# Mutating a minibinder against a STAS domain protein

The target is a sulfate transporter/antisigma-factor antagonist STAS domain protein from Pirellulaceae, and the binder is a helical miniprotein of 82 residues.

Target sequence: MSNLGSSPVNHSNQNHRDPSIEKGPCSNNGSEQTVTCSTQQLNSLKNARKLSQELVRWMRRQTESQEQSSQSVQTLKLDLGGVDRLSSVGVNELIEINRKARKMGVKLILTEVGEAVQEVFAVTRLERMFHVVNTSPS

Starting binder sequence: EEEEEEEEEEEEYRELKKYARKLAKLFKKSPGDSPEERRKRRRRIFFLEFFIEAMENKNYPVLAEIIDNVAEFIKELLKKFR

The two are predicted to dock like this:
């Protein structure tokens, strides 16, 4: 006998907001999403892949929604304020995210980029690849 | 049809990878004489290792974004070694 009538229902579960990649105060439903990154997330191959997969899922959902309503540019902001160093693994991850965002029509913006990360971009000559917008000079 | 172009790019990338490995190893053995030279050396090592790591991950779309800069950088360095 199957008990299909008493299924465990996941009501509005706020714990499903994976906090490891999101730090913003709101759910960011509009045309813009902000994701906060840490040094560990970007400089570890395993964490970087996990982050990329979550961002691709978000971008895919936004692309499907755009097709139903109107084509508005979706913006993904990566807040790098918590990133105080960036290895070649981390740079590769950012390039991958940027490439996938471009392919899906999502505008990628890097925010709160500190001096250490800016130096990495200068050394690798990637300054023009990324759209960097810093709102607080530090 | 476009496969021949991709194979030529992969061969070019492998040649550059060989030189990048040699140069990175050379720079790691030769500490700089001044703080500025040491910083330049670390920057060069970082850039070469960034390229090598991208090659090892076979991230060819990413490599296409940087390959011209890498090739020019390696060419300039090799000119110093003759």

The target's site is mostly helical and has two stretches. One runs from Ser87 to Arg102 and mixes polar residues (Ser88, Asn92, Glu96, Arg99) with hydrophobic ones (Val89, Val91, Ile95). The other presents Val120, Val123, Thr124, Leu126 and Met129, alongside the charged Glu119 and Arg125. The binder faces them with helix 2, helix 3 and the connecting loop.

All structures and outcomes here are computed predictions, and none has been measured in an assay. Each mutant is compared with the baseline, meaning the best design so far. Mutations are always in the binder, and residues numbered above 82 always belong to the target.

## 1. R43Q+E53D

On binder helix 2, Arg43 forms a salt bridge with the target's Glu119 and touches Val123, while Glu53 hydrogen-bonds to Ser88. The mutant ranks about level, so the baseline stays.

Gln43 lies against Glu119, Val120 and Val123, and the shorter Asp53 finds no steady partner. The binder's Arg39 takes over the salt bridge, which may offset the losses.

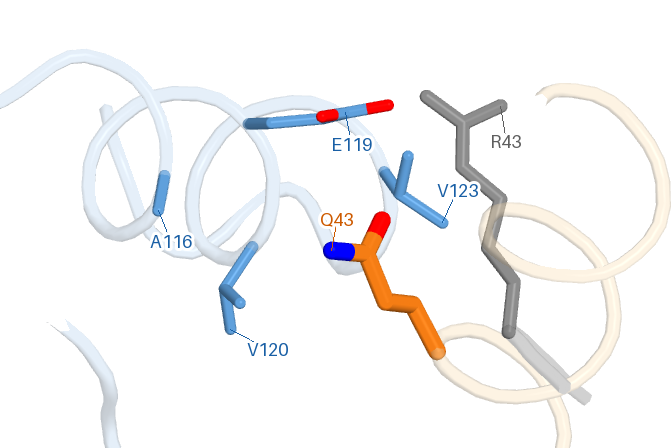
R43Q near the target's Glu119, Val120 and Val123, with the old side chain gray, the new one orange and target residues blue. Throughout, dashed lines are the polar contacts of just the one model drawn; some don't hold up in repeat predictions, and the text doesn't count them.

## 2. F46N+F50V+E65M

Phe46 rests on the target's Ser87, Val120 and Thr124, and Phe50 on Ser88, Val91 and Asn92. On helix 3, Glu65 pairs with Arg102 and touches Met129. The modelled interface deteriorates.

The mutant has no reliable placement on the target. Trading two aromatic rings for small side chains probably removes much of the buried surface, and methionine cannot replace the salt bridge.

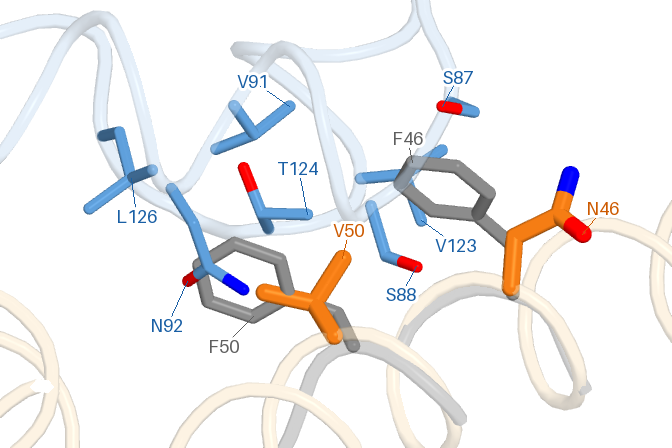
F46N and F50V laid onto the baseline pose, near the target's Ser88, Val91, Asn92 and Thr124.

## 3. R43Y+F47L+E53Q

These mutations replace Arg43, the partner of Glu119; Phe47, which covers Thr124; and Glu53, the partner of Ser88. The combination ranks lower.

Its docking is uncertain. Losing the Arg43 and Glu53 bonds was tolerated in mutant 1, so the bulky tyrosine or the missing Phe47 ring may matter more.

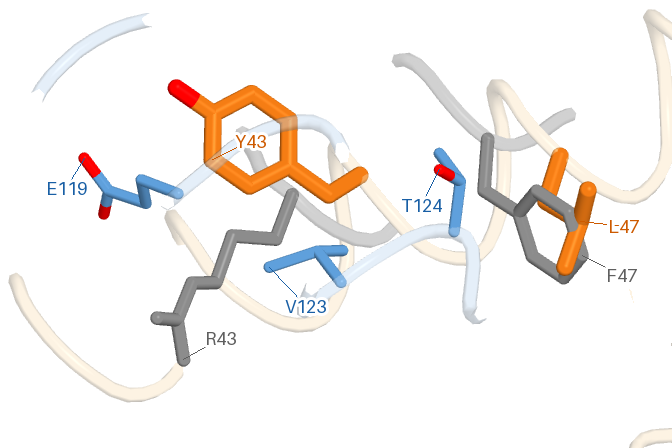
R43Y and F47L beside the target's Glu119, Val123 and Thr124.

## 4. F46Y+F50M+E65L

Phe46 (on Val120 and Thr124), Phe50 (on Val91) and Glu65 (paired with Arg102) now receive fairly large replacements. This set is predicted to destabilize the complex.

No dependable pose emerges. Size alone seems insufficient: tyrosine adds a hydroxyl that is costly to bury, methionine lacks a flat face, and leucine has no charge.

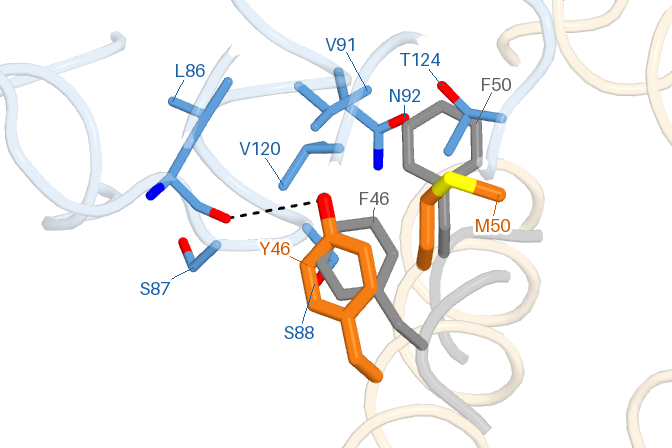
F46Y and F50M near the target's Ser87, Val91, Val120 and Thr124.

## 5. F46K+F47I+F50V

All three phenylalanines that span the target from Val91 to Thr124 are replaced. The mutant ranks below the baseline.

It cannot be docked with confidence. Lysine brings charge to a hydrophobic patch, and the short, branched isoleucine and valine probably leave gaps.

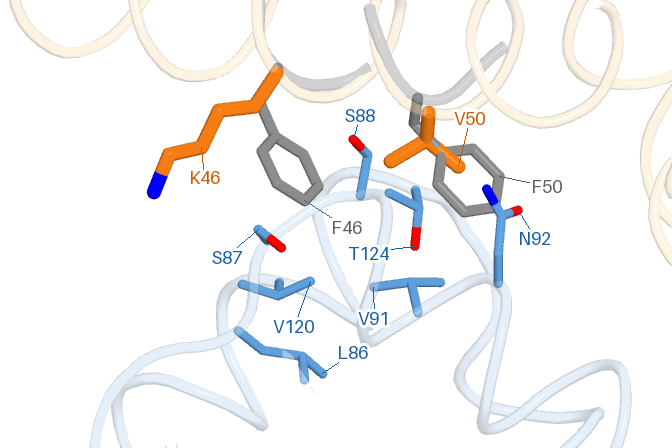
F46K and F50V laid onto the baseline pose, near the target's Ser88, Val91, Val120 and Thr124.

## 6. A54G+N57D+V62L

Ala54 and Asn57, late in helix 2, have no steady target contacts, while Val62 on helix 3 touches Ile95 and Glu96. Here the modelled interface deteriorates.

The binding geometry is unresolved. Glycine may loosen the helix, or leucine may crowd the target, but the effects cannot be separated.

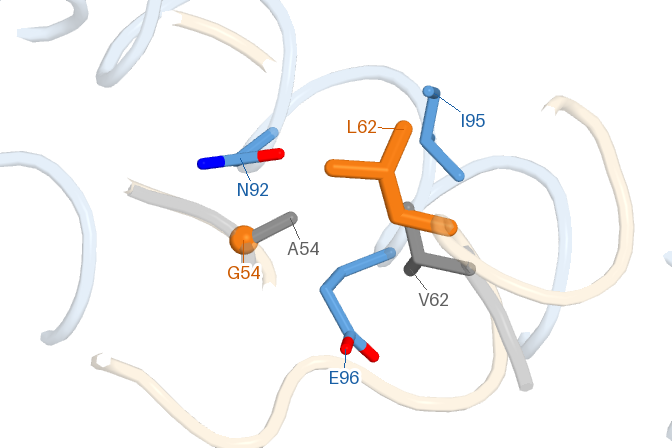
A54G and V62L laid onto the baseline pose, near the target's Asn92, Ile95 and Glu96.

## 7. E5Q+P61A

Glu5, on helix 1, makes no steady contact with the target. Pro61, early in helix 3, leans on Arg99. The modelled interface improves greatly, and this mutant becomes the baseline.

The binder shifts its pose. Ala61 makes a backbone hydrogen bond to Asn92 and packs against Ile95 and Glu96. Phe47 gains Val123, Asn57 reaches Val89, and Asn59 hydrogen-bonds to Ser88. In exchange, Phe46 leaves Thr124, and the Glu53–Ser88 hydrogen bond and Glu65–Arg102 salt bridge disappear.

Proline has no backbone NH, so alanine both frees a hydrogen-bond donor and removes a ring. That makes P61A the likelier cause, since Gln5 still has no partner, although neither mutation is tested alone.

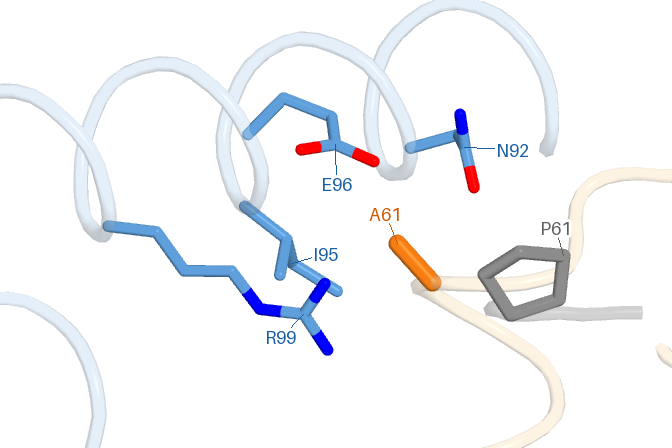
P61A with the old binder laid onto the new pose, beside the target's Asn92, Ile95, Glu96 and Arg99.

## 8. F46M+Y60R+N69H

In the shifted pose, Phe46 sits on Val120 and Val123, Tyr60 grazes Asn92, and Asn69 touches Arg125. The trio is predicted to stabilize the complex, and all three mutations are carried forward.

Met46 keeps both valines and adds Glu119, while Phe50 gains Val120. His69 lies against Thr124 and Arg125 and hydrogen-bonds to the latter. Arg60 still only brushes Asn92. A flexible methionine may fit the valines better, and histidine offers both a ring and polar atoms, but the credit belongs to the set.

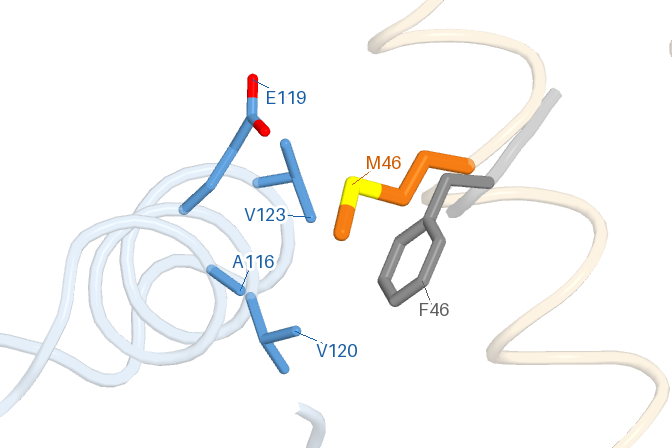
F46M against the target's Glu119, Val120 and Val123.

## 9. R43K+R44G+V62A

Arg43 now touches Val123, and Arg44 has no steady contact. Val62 packs against Val91, Asn92 and Ile95, with a backbone hydrogen bond to Asn92. The ranking is essentially unchanged, and the baseline stays.

Lys43 still touches Val123, and Gly44 has no partner. Ala62 loses Val91 and Ile95 but keeps Asn92, suggesting that the backbone bond matters more than side-chain bulk here.

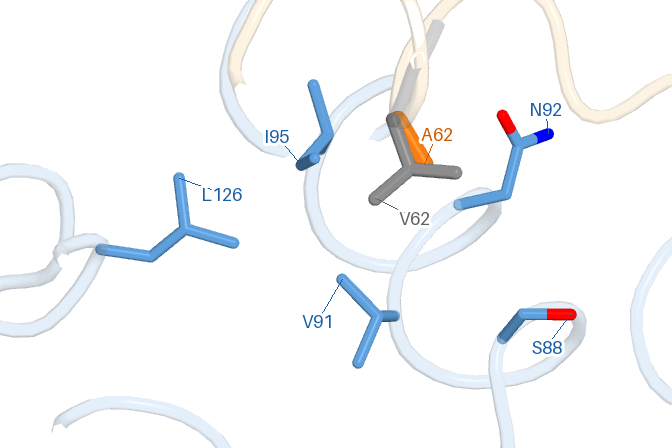
V62A near the target's Val91, Asn92 and Ile95.

## 10. R42W+E53M+N59K

In this baseline, Arg42 supplies the salt bridge to Glu119, and Glu53 touches Ser88. Asn59, in the loop, hydrogen-bonds to Ser88 and rests on Asn92. The mutant ranks far lower.

No trustworthy pose is found. Tryptophan cannot form the salt bridge, and a long lysine probably fits poorly where the compact asparagine sat, so both ends of the interface may suffer.

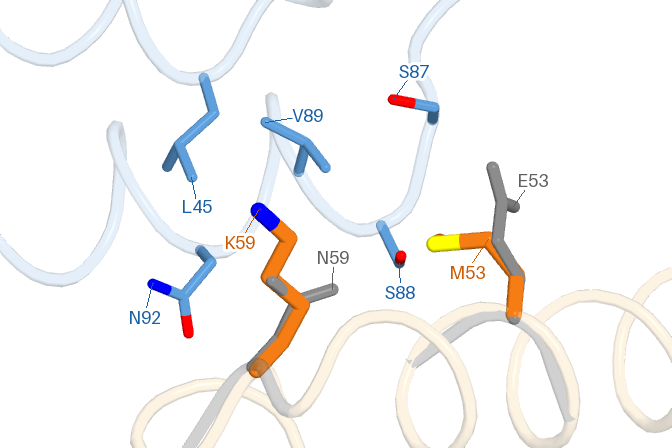
E53M and N59K laid onto the baseline pose, near the target's Ser88, Val89 and Asn92.

## 11. N59D+V62A

Asn59, bonded to Ser88, changes along with Val62, which touches Val91, Asn92 and Ile95. The modelled interface holds about steady, and neither mutation is kept.

Asp59 preserves the hydrogen bond and also touches Val89, as might be expected of an acceptor shaped like asparagine. Ala62 again retains its backbone bond to Asn92, while the binder's Ile66 loses Leu126.

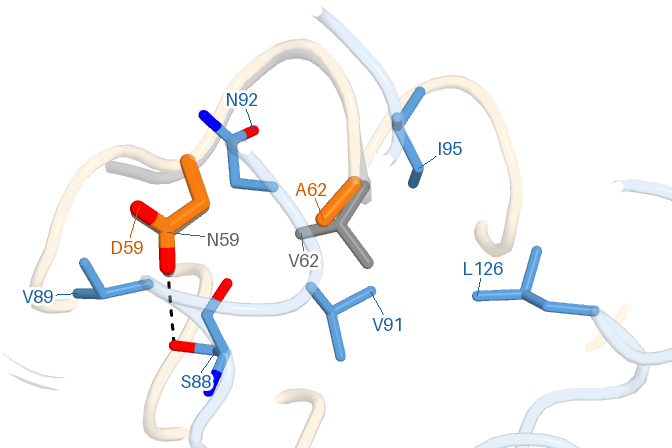
N59D and V62A near the target's Ser88, Val89, Asn92 and Ile95.

## 12. R39E+E56R

Two charges on helix 2 are reversed, at positions with no steady target contact. The pair is predicted to destabilize the complex.

Glu39 lies close to the like-charged Glu119, Arg56 finds no partner, and Ile66 loses Leu126. Repulsion is conceivable, but these contacts do not establish the cause.

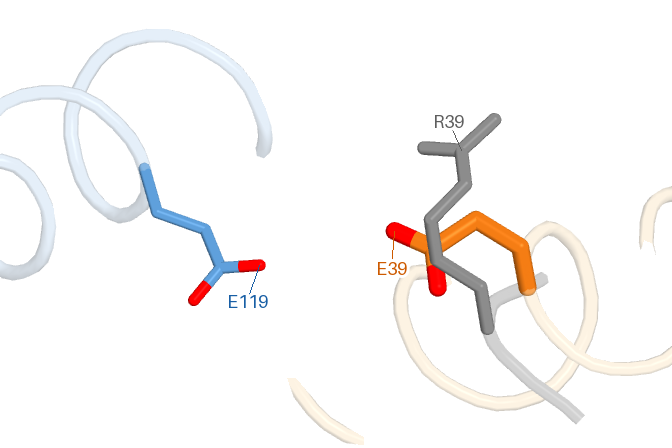
R39E near the target's Glu119.

## 13. K29A+R39E

R39E now accompanies a mutation at Lys29 on helix 1, and neither original residue has a steady target contact. This mutant ranks alongside the baseline and does not replace it.

Glu39 again sits near Glu119, and Ala29 has no partner. Repulsion alone is therefore a weak explanation for mutant 12, where E56R or the combination is more suspect.

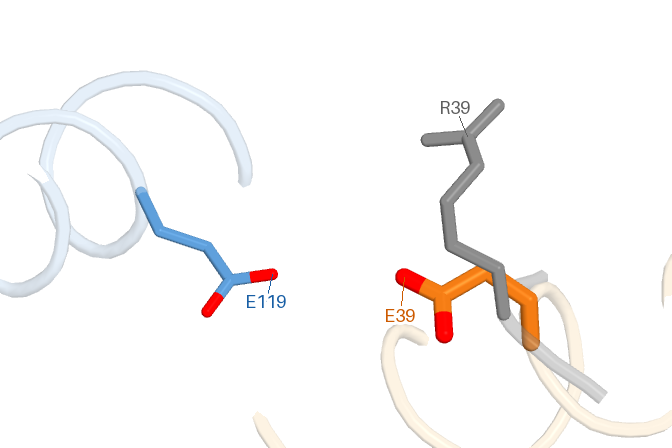
R39E beside the target's Glu119.

## 14. E53Y+A54H+I66M

Glu53 touches Ser88, Ala54 only skims it, and Ile66 on helix 3 rests on Leu126. The modelled interface deteriorates sharply.

The binder has no well-defined placement. Two added rings probably crowd the approach to Ser88, though Met66 could also contribute.

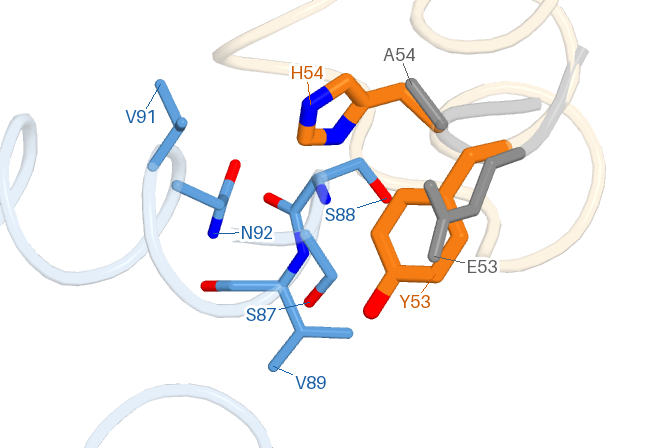
E53Y and A54H laid onto the baseline pose, near the target's Ser87, Ser88 and Val89.

## 15. R43K+N59D

Conservative replacements are made at Arg43, on Val123, and Asn59, on Ser88 and Asn92. Predicted stability hardly changes, and the baseline stands.

Lys43 keeps Val123, while Asp59 keeps the Ser88 hydrogen bond and adds Val89. Each seems able to do its predecessor's job.

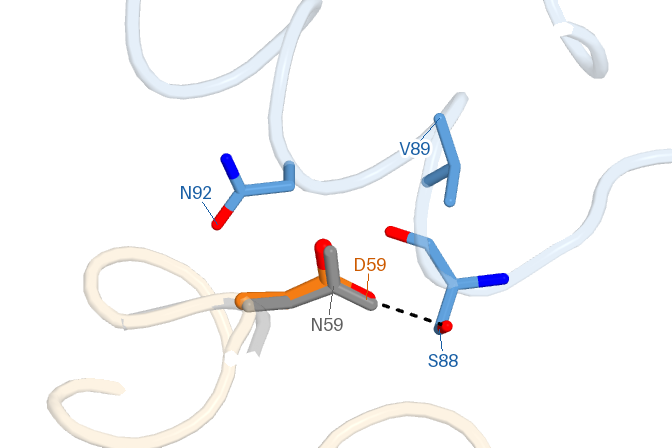
N59D beside the target's Ser88, Val89 and Asn92.

## 16. E36Q+V62A

Glu36 on helix 2 has no steady partner, whereas Val62 meets Val91, Asn92 and Ile95. The result is a near tie in ranking, so the baseline remains.

Gln36 makes no contact, and Ala62 holds on to Asn92. This is the clearest sign that valine's extra packing is dispensable.

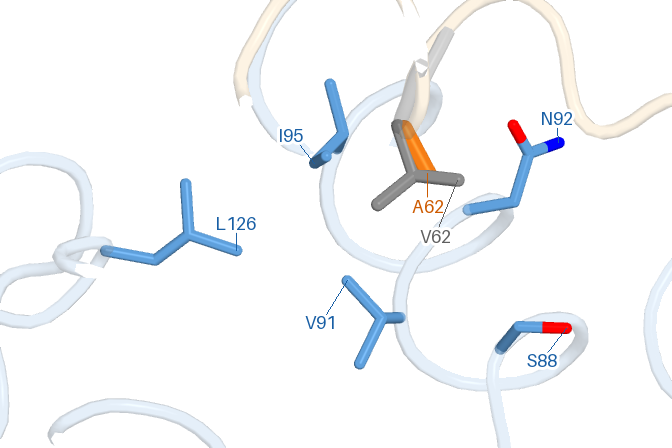
V62A facing the target's Val91, Asn92 and Ile95.

## 17. E53V+A54K+A61K

Glu53 and Ala54 lie by Ser88, and Ala61 sits against Ile95 and Glu96 with its backbone bonded to Asn92. These mutations are predicted to destabilize the complex severely.

The docking becomes unreliable. Lysine could in principle pair with Glu96, but both alanine sites probably lack room for it. Valine also removes the carboxylate at position 53.

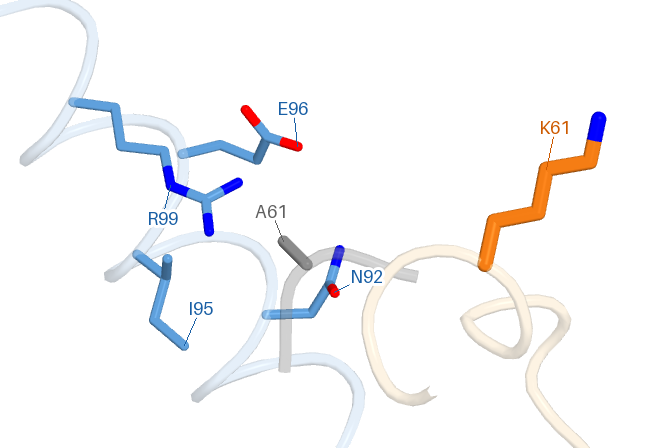
A61K laid onto the baseline pose, near the target's Asn92, Ile95, Glu96 and Arg99.

## 18. R42S+E53D+I66A

Three side chains are shortened: Arg42, paired with Glu119; Glu53, on Ser88; and Ile66, on Leu126. The mutant ranks lower.

Ser42 has no partner, and Ala66 scarcely reaches Leu126. Asn57 also loses Val89, and Val62 loses Ile95. Asp53 gains a hydrogen bond to Ser88, and Asn59 and His69 gain bonds to the target's backbone, but these apparently cannot repay the lost salt bridge and packing.

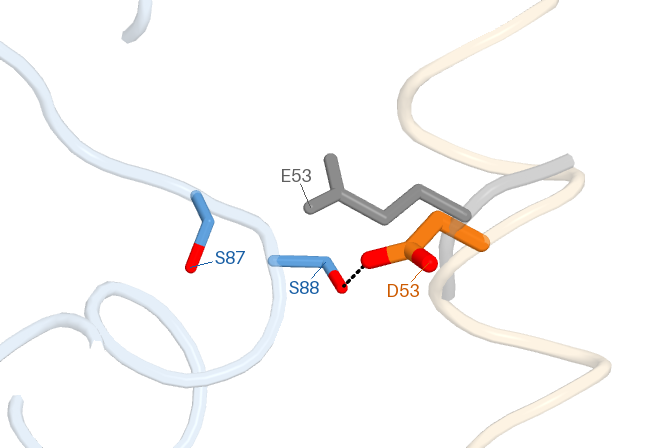
E53D beside the target's Ser87 and Ser88.

## 19. F47W+N59A+I66L

Phe47 covers Val123 and Thr124, Asn59 hydrogen-bonds to Ser88, and Ile66 touches Leu126. The modelled interface deteriorates greatly.

Trp47 retains only Val123. Ala59 still touches Ser88 and Asn92 but loses the hydrogen bond, and Leu66 moves to Thr124. Val62 and Glu65 both leave Ile95. The missing bond and a displaced helix 3 are plausible causes, though neither is isolated.

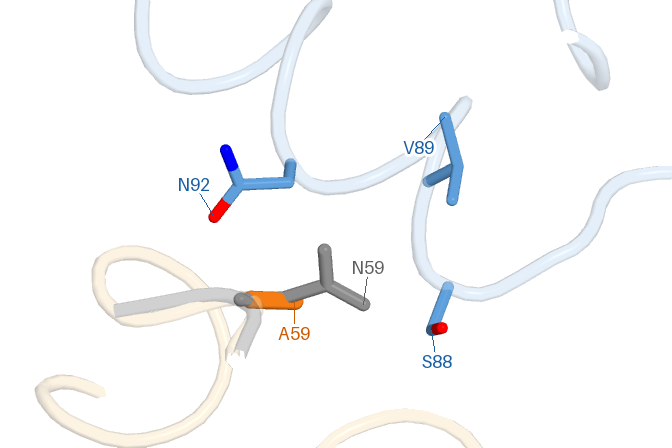
N59A near the target's Ser88, Val89 and Asn92.

## The best design

Mutant 8 is the overall best and ranks far higher than the start, with a confidently predicted interface. It carries E5Q+F46M+Y60R+P61A+N69H.

Final binder sequence: EEEEQEEEEEEEYRELKKYARKLAKLFKKSPGDSPEERRKRRRRIMFLEFFIEAMENKNRAVLAEIIDHVAEFIKELLKKFR

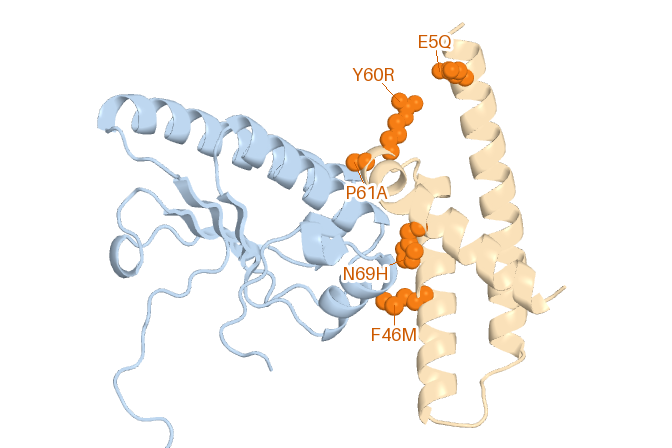
The final complex, with the target pale blue, the binder pale orange and the side chains that differ from the start as orange spheres.

## What this target wants from a binder

The predictions favor a hydrophobic face on binder helix 2, with Met46, Phe47 and Phe50 covering the target's Val91, Val120, Val123 and Thr124. Every mutant that replaces Phe47 or Phe50 ranks lower, though always with other mutations present.

Around the target's Ser88 and Asn92, they favor compact residues. Asparagine or aspartate at binder position 59 bonds to Ser88. Alanine at 61 and valine or alanine at 62 let the backbone bond to Asn92. Position 54 does best as alanine, and only acidic residues at 53 preserve a reliable pose.

Toward the edges, the favored design pairs Arg42 with Glu119, Glu65 with Arg99, Ile66 with Leu126, and His69 with Thr124 and Arg125. Binder positions 29, 36, 43 and 44 appear more forgiving.

The predictions argue against proline at binder position 61, long or bulky side chains at 54, 59 and 61, small or charged replacements in the hydrophobic face, and giving up the salt bridge to Glu119.